# Designing a minibinder against a histidine kinase

The target is a histidine kinase from Mycobacteriaceae, possibly a single domain of it.

Target sequence: MDTLRRLPALRVLEQLPVPVVAVTEEGTVLYSNEAMAEMLGLTRERLQAMNFRDVFETPLQSKSAVAGLQRHANTLVELSHADGPVIRAVMSRSALQRADDDIALVTFHDLTEQLWAQG

Starting binder: HRRRRRRRRRRLREMERLINRIFELFEEAADIQEEEPDEEALQRIIDEIIDAIRDFYRRQGYDVDSERYRRLERALRAIARDALEEYIELRRQ

Backbone model:
Amino acid sequence: MDTLRRLPALRVLEQLPVPVVAVTEEGTVLYSNEAMAEMLGLTRERLQAMNFRDVFETPLQSKSAVAGLQRHANTLVELSHADGPVIRAVMSRSALQRADDDIALVTFHDLTEQLWAQG
Amino acid sequence: HRRRRRRRRRRLREMERLINRIFELFEEAADIQEEEPDEEALQRIIDEIIDAIRDFYRRQGYDVDSERYRRLERALRAIARDALEEYIELRRQ
Repeated sequence: MDTLRRLPALRVLEQLPVPVVAVTEEGTVLYSNEAMAEMLGLTRERLQAMNFRDVFETPLQSKSAVAGLQRHANTLVELSHADGPVIRAVMSRSALQRADDDIALVTFHDLTEQLWAQG
Repeated sequence: HRRRRRRRRRRLREMERLINRIFELFEEAADIQEEEPDEEALQRIIDEIIDAIRDFYRRQGYDVDSERYRRLERALRAIARDALEEYIELRRQ
């Protein structure tokens, strides 16, 4: 099945308070929800115009952005907030793991909120 | 530190499972509707999506009995229905 045909399901994910992003091999942001944009201090439009490699404090080095994201799966990553602060988050594995998927769909758990909540 | 790291990993796995469950339910709905249109089956699929989301929020500590959550849940039902109908139509092409 074409990965793009699965995009209607992402409309449900849009309403979740979980930062979600879908990224191509080239690093193009095909989709992001409001939670993702808010975590980074961006509008969704601005985020979707960026190369996602550059959201990381240390830009992803991989020729394939999907491969680069996969290597960071379940690890702590540092992301750049538009106003300057560094966002510390744990990034998920891609939810799109079929052999023909050239898109990574990942989520983030922002540790800043978790640390305040656990006091 | 290992206990916090385990909690974070568990939460990430729960998010992955929720996303995969939603995709599975979309496929199930399209499979059922391809054979024969069935509004009751579609409604049951919508209910399953909403239940999975509610369980996820409950495990994250949200008050799923609050008026705020009930408003969100009503919106989620409408969005899920519209998205399912779009997916079913795309599958027919």

All structures and binding outcomes here are computed predictions, not measurements.

## Helix 3 and the target's Arg11

Is changing the binder's aspartate 82 to serine expected to raise or lower affinity? It is expected to raise it, and the edit is kept. The starting design has no reliable placement on the target, whereas this one docks with Ser82 hydrogen-bonded to the target's Arg11. A small hydroxyl group seems to suit the spot, though the contact does not explain why aspartate, which could also pair with arginine, fares worse.

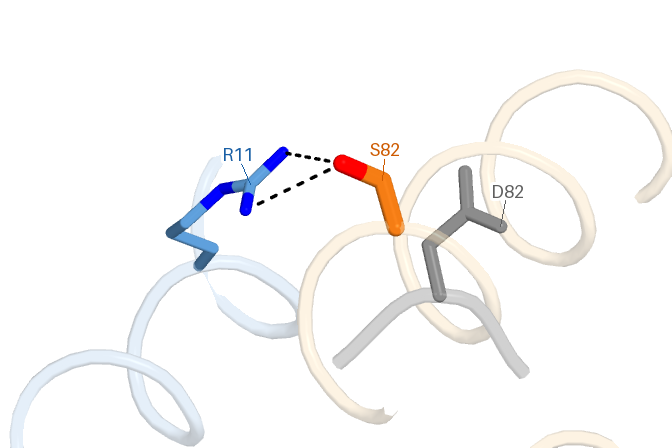
Aspartate 82 to serine beside the target's Arg11, with the old side chain gray, the new one orange and target residues blue. The close-ups each come from a single predicted structure, whose polar contacts are dashed; the text follows the consensus of the predictions, so the two can differ.

Do arginine 11 to glutamine, leucine 76 to serine, isoleucine 79 to valine and alanine 83 to tryptophan make a better binder? No, a far worse one is predicted, and the set is dropped. Before, the binder's Arg11 meets the target's His109, while the other three lie along the target's Arg11, Val12 and Gln15. Afterward, no dependable pose remains. Bulky tryptophan may crowd the target's Arg11, but no edit can be singled out.

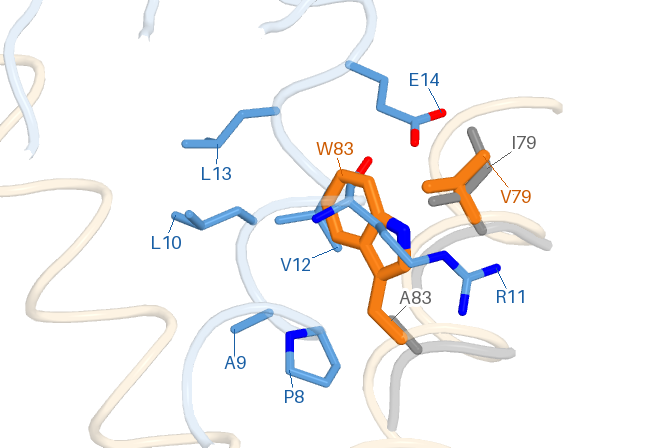
Alanine 83 to tryptophan and isoleucine 79 to valine, overlaid on the earlier pose, with target residues Pro8 to Glu14.

If only improvements are worth keeping, does isoleucine 79 to glutamate qualify? It does not, as predicted binding goes down. Isoleucine rests against the target's Arg11 and Val12, but glutamate keeps only Arg11, and contacts with the target's Ala95 and Leu16 disappear elsewhere. Covering the nonpolar valine probably matters more than offering the arginine an opposite charge.

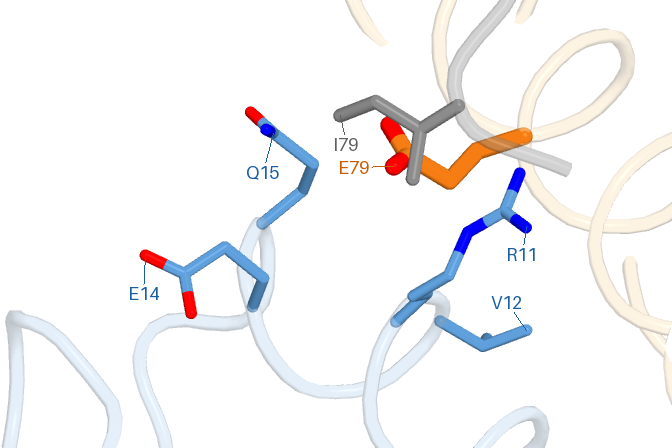
Isoleucine 79 to glutamate, with the target's Arg11, Val12, Glu14 and Gln15.

## The nonpolar face of helix 1

Might phenylalanine 26 to lysine weaken the binder? Yes, it is predicted to be far weaker, so phenylalanine stays. The ring covers the target's Ala9 and Val12, and with lysine the binder has no convincing placement. These small nonpolar residues offer nothing to offset the burial of a charge, which is the likely problem.

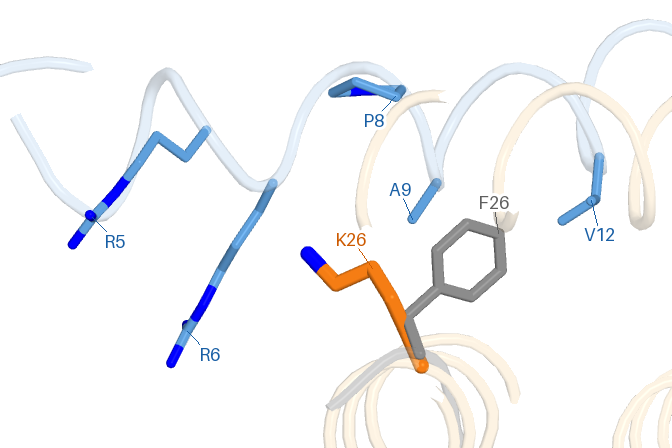
Phenylalanine 26 to lysine, overlaid on the earlier pose, near the target's Ala9 and Val12.

Say we combine leucine 12 to histidine, isoleucine 19 to glutamate, isoleucine 22 to leucine and phenylalanine 23 to tryptophan: gain, loss or no real change? A large predicted loss, and none is kept. The binder's Leu12 originally lies on the target's Val90 and Ser92, while the other three cover a nonpolar patch including the target's Leu10, Val12, Leu13 and Leu105. The variant no longer docks reliably. A buried charge at position 19 or an oversized ring at 23 could be responsible, but the trial cannot separate them.

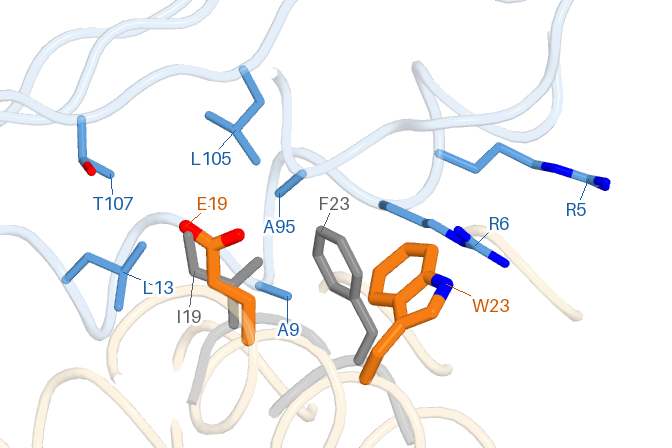
Phenylalanine 23 to tryptophan and isoleucine 19 to glutamate, overlaid on the earlier pose, near the target's Ala9, Leu13 and Leu105.

## The rim of the interface

Should we expect alanine 75 to arginine to enhance or reduce affinity? A large enhancement is expected, and the edit carries forward. Alanine makes no lasting contact from this helix 3 position, and arginine only grazes the target's Gln15. So light a touch does not explain the size of the gain.

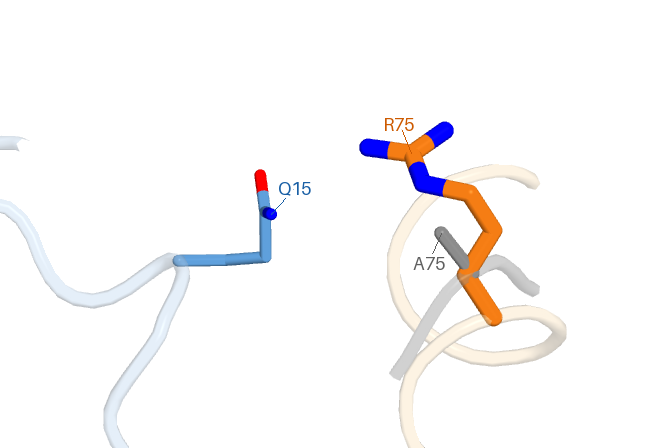
Alanine 75 to arginine, with the target's Gln15.

Does arginine 8 to alanine make this a better binder? Yes, according to the prediction, and Ala8 joins the best design so far. Arginine leans on the target's His109 and Leu111, whereas alanine sits against Val90 and His109. The binder's Leu12 also gains the target's Met91, Thr107 and Phe108, suggesting that the smaller side chain lets helix 1 settle closer to the target's strands.

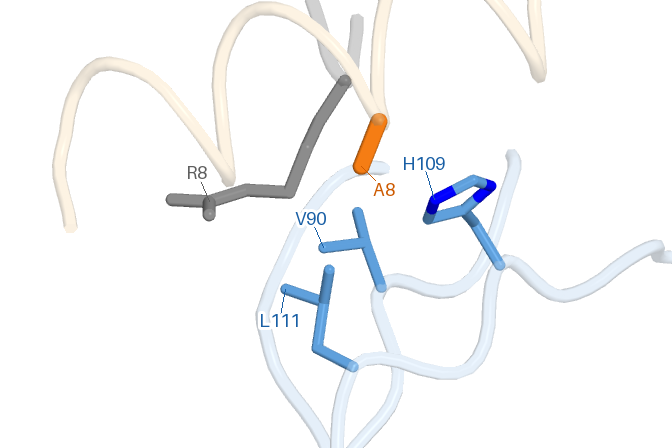
Arginine 8 to alanine, with the target's Val90, His109 and Leu111.

Our budget covers only variants that improve binding, so does tyrosine 87 to glutamate qualify? No, modelled binding falls. Tyrosine lies against the target's Arg5 and Arg6, while glutamate touches Pro8 and pairs with neither arginine. Contacts along helix 1 shift too. A broad ring appears to serve these long side chains better than a negative charge does.

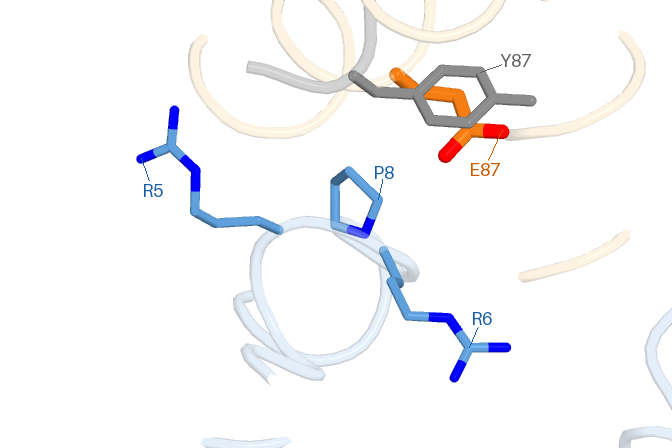
Tyrosine 87 to glutamate, with the target's Arg5, Arg6 and Pro8.

Could glutamate 27 to isoleucine make the binder weaker? Yes, much weaker in the prediction, and the edit is discarded. Glutamate forms a salt bridge with the target's Arg6, while isoleucine finds no stable partner. Other contacts are gained and lost, but removing the charge pair is the most direct explanation.

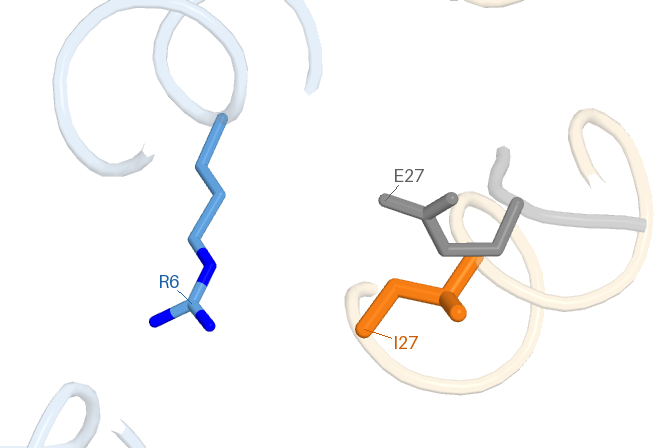
Glutamate 27 to isoleucine, with the target's Arg6.

## Around the target's Val12 and Gln15

Suppose we introduce isoleucine 19 to valine, phenylalanine 26 to methionine, glutamate 27 to aspartate and alanine 80 to tyrosine: gain, loss or no real change? The computed result is a large loss, and the set is rejected. Beforehand, Ile19 meets the target's Leu13, Ala95 and Leu105, Phe26 its Ala9 and Glu27 its Arg6, while Ala80 skims its Val12. Afterward, the pose is uncertain. Shrinking three contacting side chains while enlarging another may spoil the fit, though their shares are unknown.

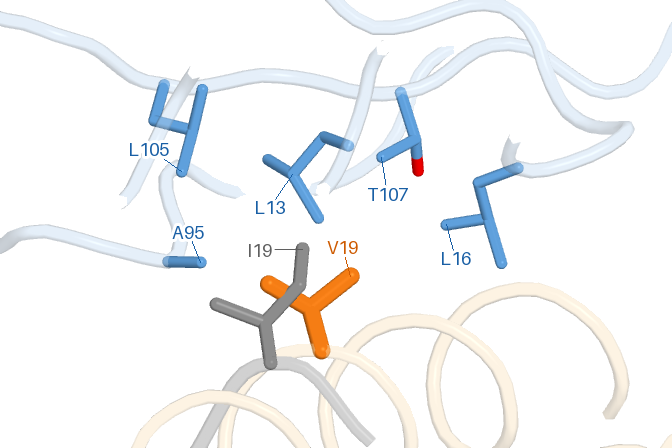
Isoleucine 19 to valine, near the target's Leu13, Ala95 and Leu105.

Are arginine 21 to lysine, isoleucine 22 to leucine, arginine 75 to glutamate and alanine 80 to isoleucine expected to enhance or reduce affinity? Neither is expected, so the best design so far stands. Position 21 stays off the target, Leu22 adds the target's Leu13 to Val12, and Ile80 presses more fully on that valine. Glu75 hydrogen-bonds to the target's Gln15, whereas Arg75 by now has no persistent contact. The effects may be small, or they may cancel.

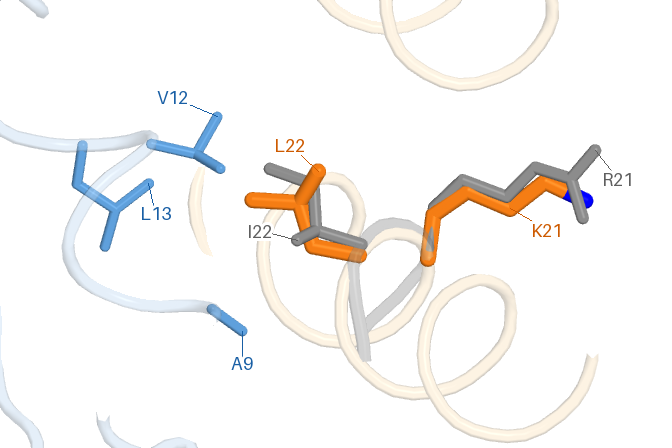
Isoleucine 22 to leucine and arginine 21 to lysine, with the target's Ala9, Val12 and Leu13.

Does tyrosine 57 to histidine improve the binder? No, predicted binding is about the same, and tyrosine stays. From helix 2, it hydrogen-bonds to the backbone of the target's Gln15 and rests on Leu16 and Pro17. The smaller histidine loses that bond and only brushes the latter two. A new hydrogen bond from the binder's Arg4 to the target's Gln118 may compensate.

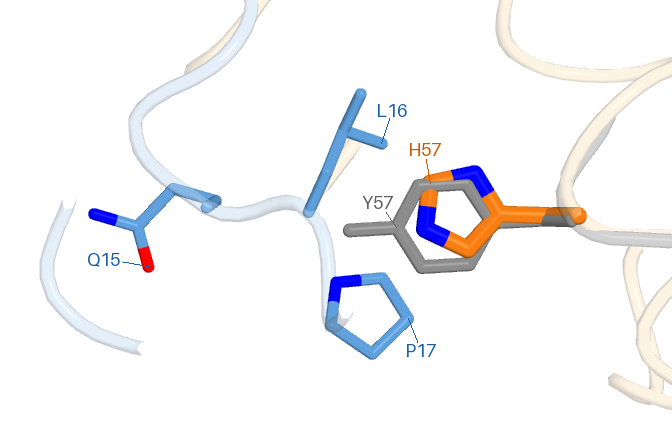
Tyrosine 57 to histidine, with the target's Gln15, Leu16 and Pro17.

## Helix 1 along the target's strands and flanking helices

With room only for improvements, does arginine 4 to leucine earn a place? It does not, because predicted binding is flat. Arginine hardly reaches the target's Leu111, while leucine settles against Leu111 and Gln114. The binder's His1 gains the target's Leu115, but its Phe56 loses the target's Leu16, possibly an even trade.

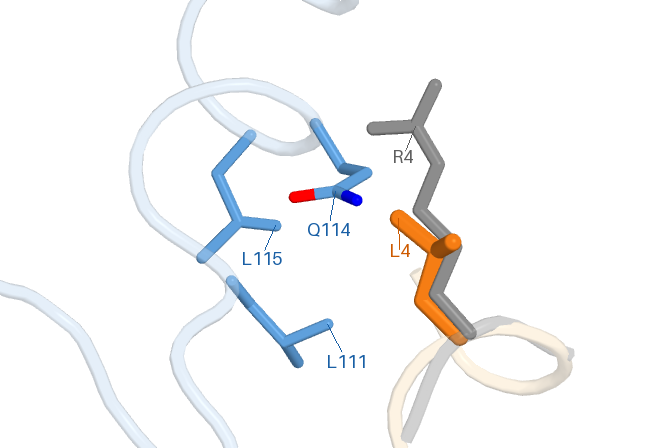
Arginine 4 to leucine, with the target's Leu111, Gln114 and Leu115.

Would leucine 12 to serine leave the binder weaker? Yes, weaker binding is predicted, and leucine is retained. It spreads across the target's Val90, Met91, Ser92, Thr107, Phe108 and His109, whereas serine reaches only Ser92. A short polar side chain probably leaves too much of this surface uncovered.

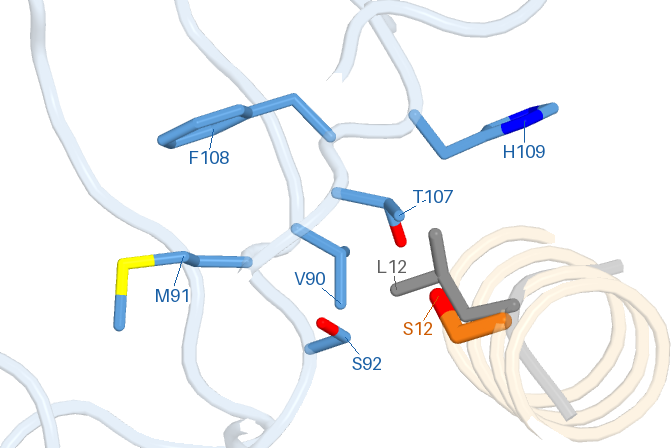
Leucine 12 to serine, with target residues Val90 to Ser92 and Thr107 to His109.

Say we make arginine 4 to leucine, methionine 15 to asparagine, isoleucine 22 to leucine and leucine 76 to serine together: gain, loss or no real change? A predicted gain, and all four carry forward. Asn15 gives up methionine's contacts with the target's Leu13 and Leu16, keeps Val18 and Thr107, and adds a hydrogen bond to Thr107. Position 4 moves from the target's Leu111 to Gln114 and Gln118. Leu22 adds the target's Leu13, while Ser76 loses a faint contact with its Val12. Elsewhere, the backbone of the binder's Leu90 gains a hydrogen bond to the target's Arg5.

Since Leu4 makes little difference alone and Leu22 also appears in a neutral set, the Asn15 hydrogen bond is a plausible contributor, but no variant isolates it.

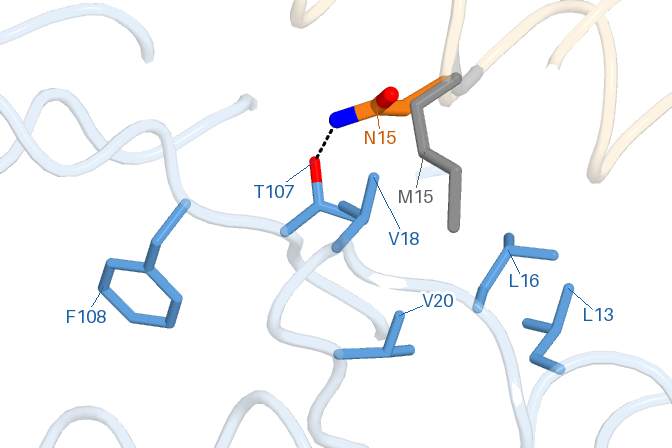
Methionine 15 to asparagine, near the target's Leu13, Leu16, Val18 and Thr107.

Is leucine 22 to methionine expected to raise or lower affinity? It is expected to do neither, and leucine remains. Methionine keeps the target's Val12 but lets go of Leu13, which the binder's Leu18 picks up. Neighboring nonpolar side chains seem able to share the job of covering this patch.

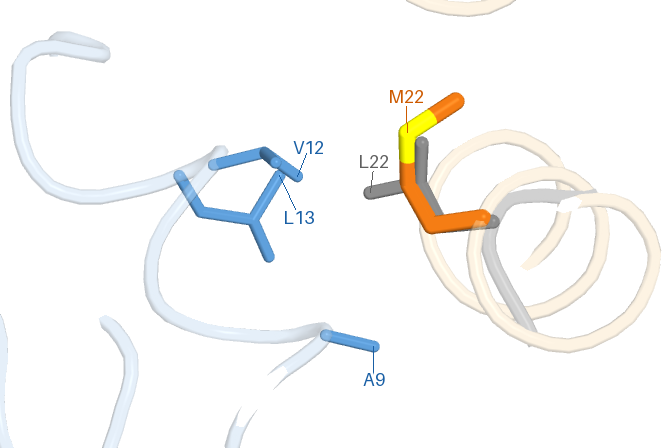
Leucine 22 to methionine, with the target's Ala9, Val12 and Leu13.

Does changing the binder's arginine 11 to methionine make it better? No, modelled binding is essentially unchanged, and the edit is left out. Both side chains lie against the target's His109, suggesting that a long side chain serves here with or without a charge. The binder's Tyr62 loses the target's Pro17 at no evident net cost.

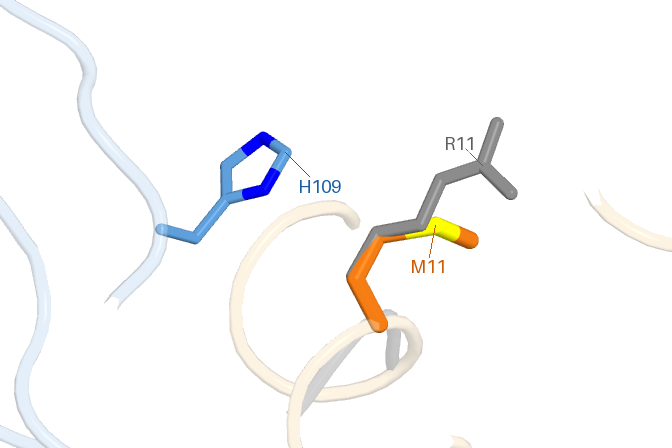
Binder arginine 11 to methionine, with the target's His109.

## The whole interface

The best design overall is predicted to bind far better than the starting one, and it has a well-defined pose. It carries aspartate 82 to serine, alanine 75 to arginine and arginine 8 to alanine, along with the combination of arginine 4 to leucine, methionine 15 to asparagine, isoleucine 22 to leucine and leucine 76 to serine.

Final binder: HRRLRRRARRRLRENERLINRLFELFEEAADIQEEEPDEEALQRIIDEIIDAIRDFYRRQGYDVDSERYRRLERRSRAIARSALEEYIELRRQ

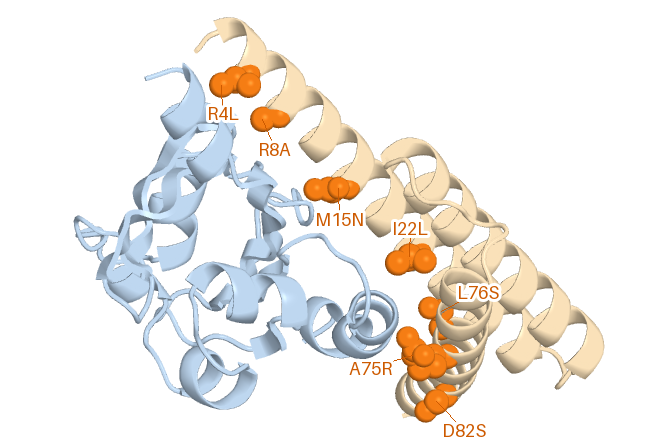
The final complex, with the target pale blue, the binder pale orange and side chains that differ from the start as orange spheres.

The predictions favor a nonpolar face on helix 1. The binder's Ile19, Leu22, Phe23 and Phe26 cover the patch around the target's Ala9, Val12, Leu13 and Leu105, with position 22 accepting isoleucine, leucine or methionine. Against the target's strands, the preference is for small alanine at position 8 beside a larger nonpolar leucine at 12. Asparagine fits at 15, at least with its companion edits, where it can hydrogen-bond to the target's Thr107.

Around that core, the binder's Phe56 and Tyr57 cover the target's loop near Leu16. The predictions favor serine at 82 and isoleucine at 79 by the target's Arg11, and tyrosine at 87 by its Arg5. They also favor glutamate over isoleucine at 27 and arginine over alanine at 75, although neither is among the final design's persistent contacts. Binder positions 4, 11 and 57 tolerate the alternatives tried.

The changes to avoid, on these predictions, are lysine in place of the ring at 26, a short polar side chain at 12 and a nonpolar replacement for the glutamate at 27. Glutamate at 79 or 87 is also disfavored: a nearby target arginine is not enough reason to trade a well-packed side chain for a negative charge.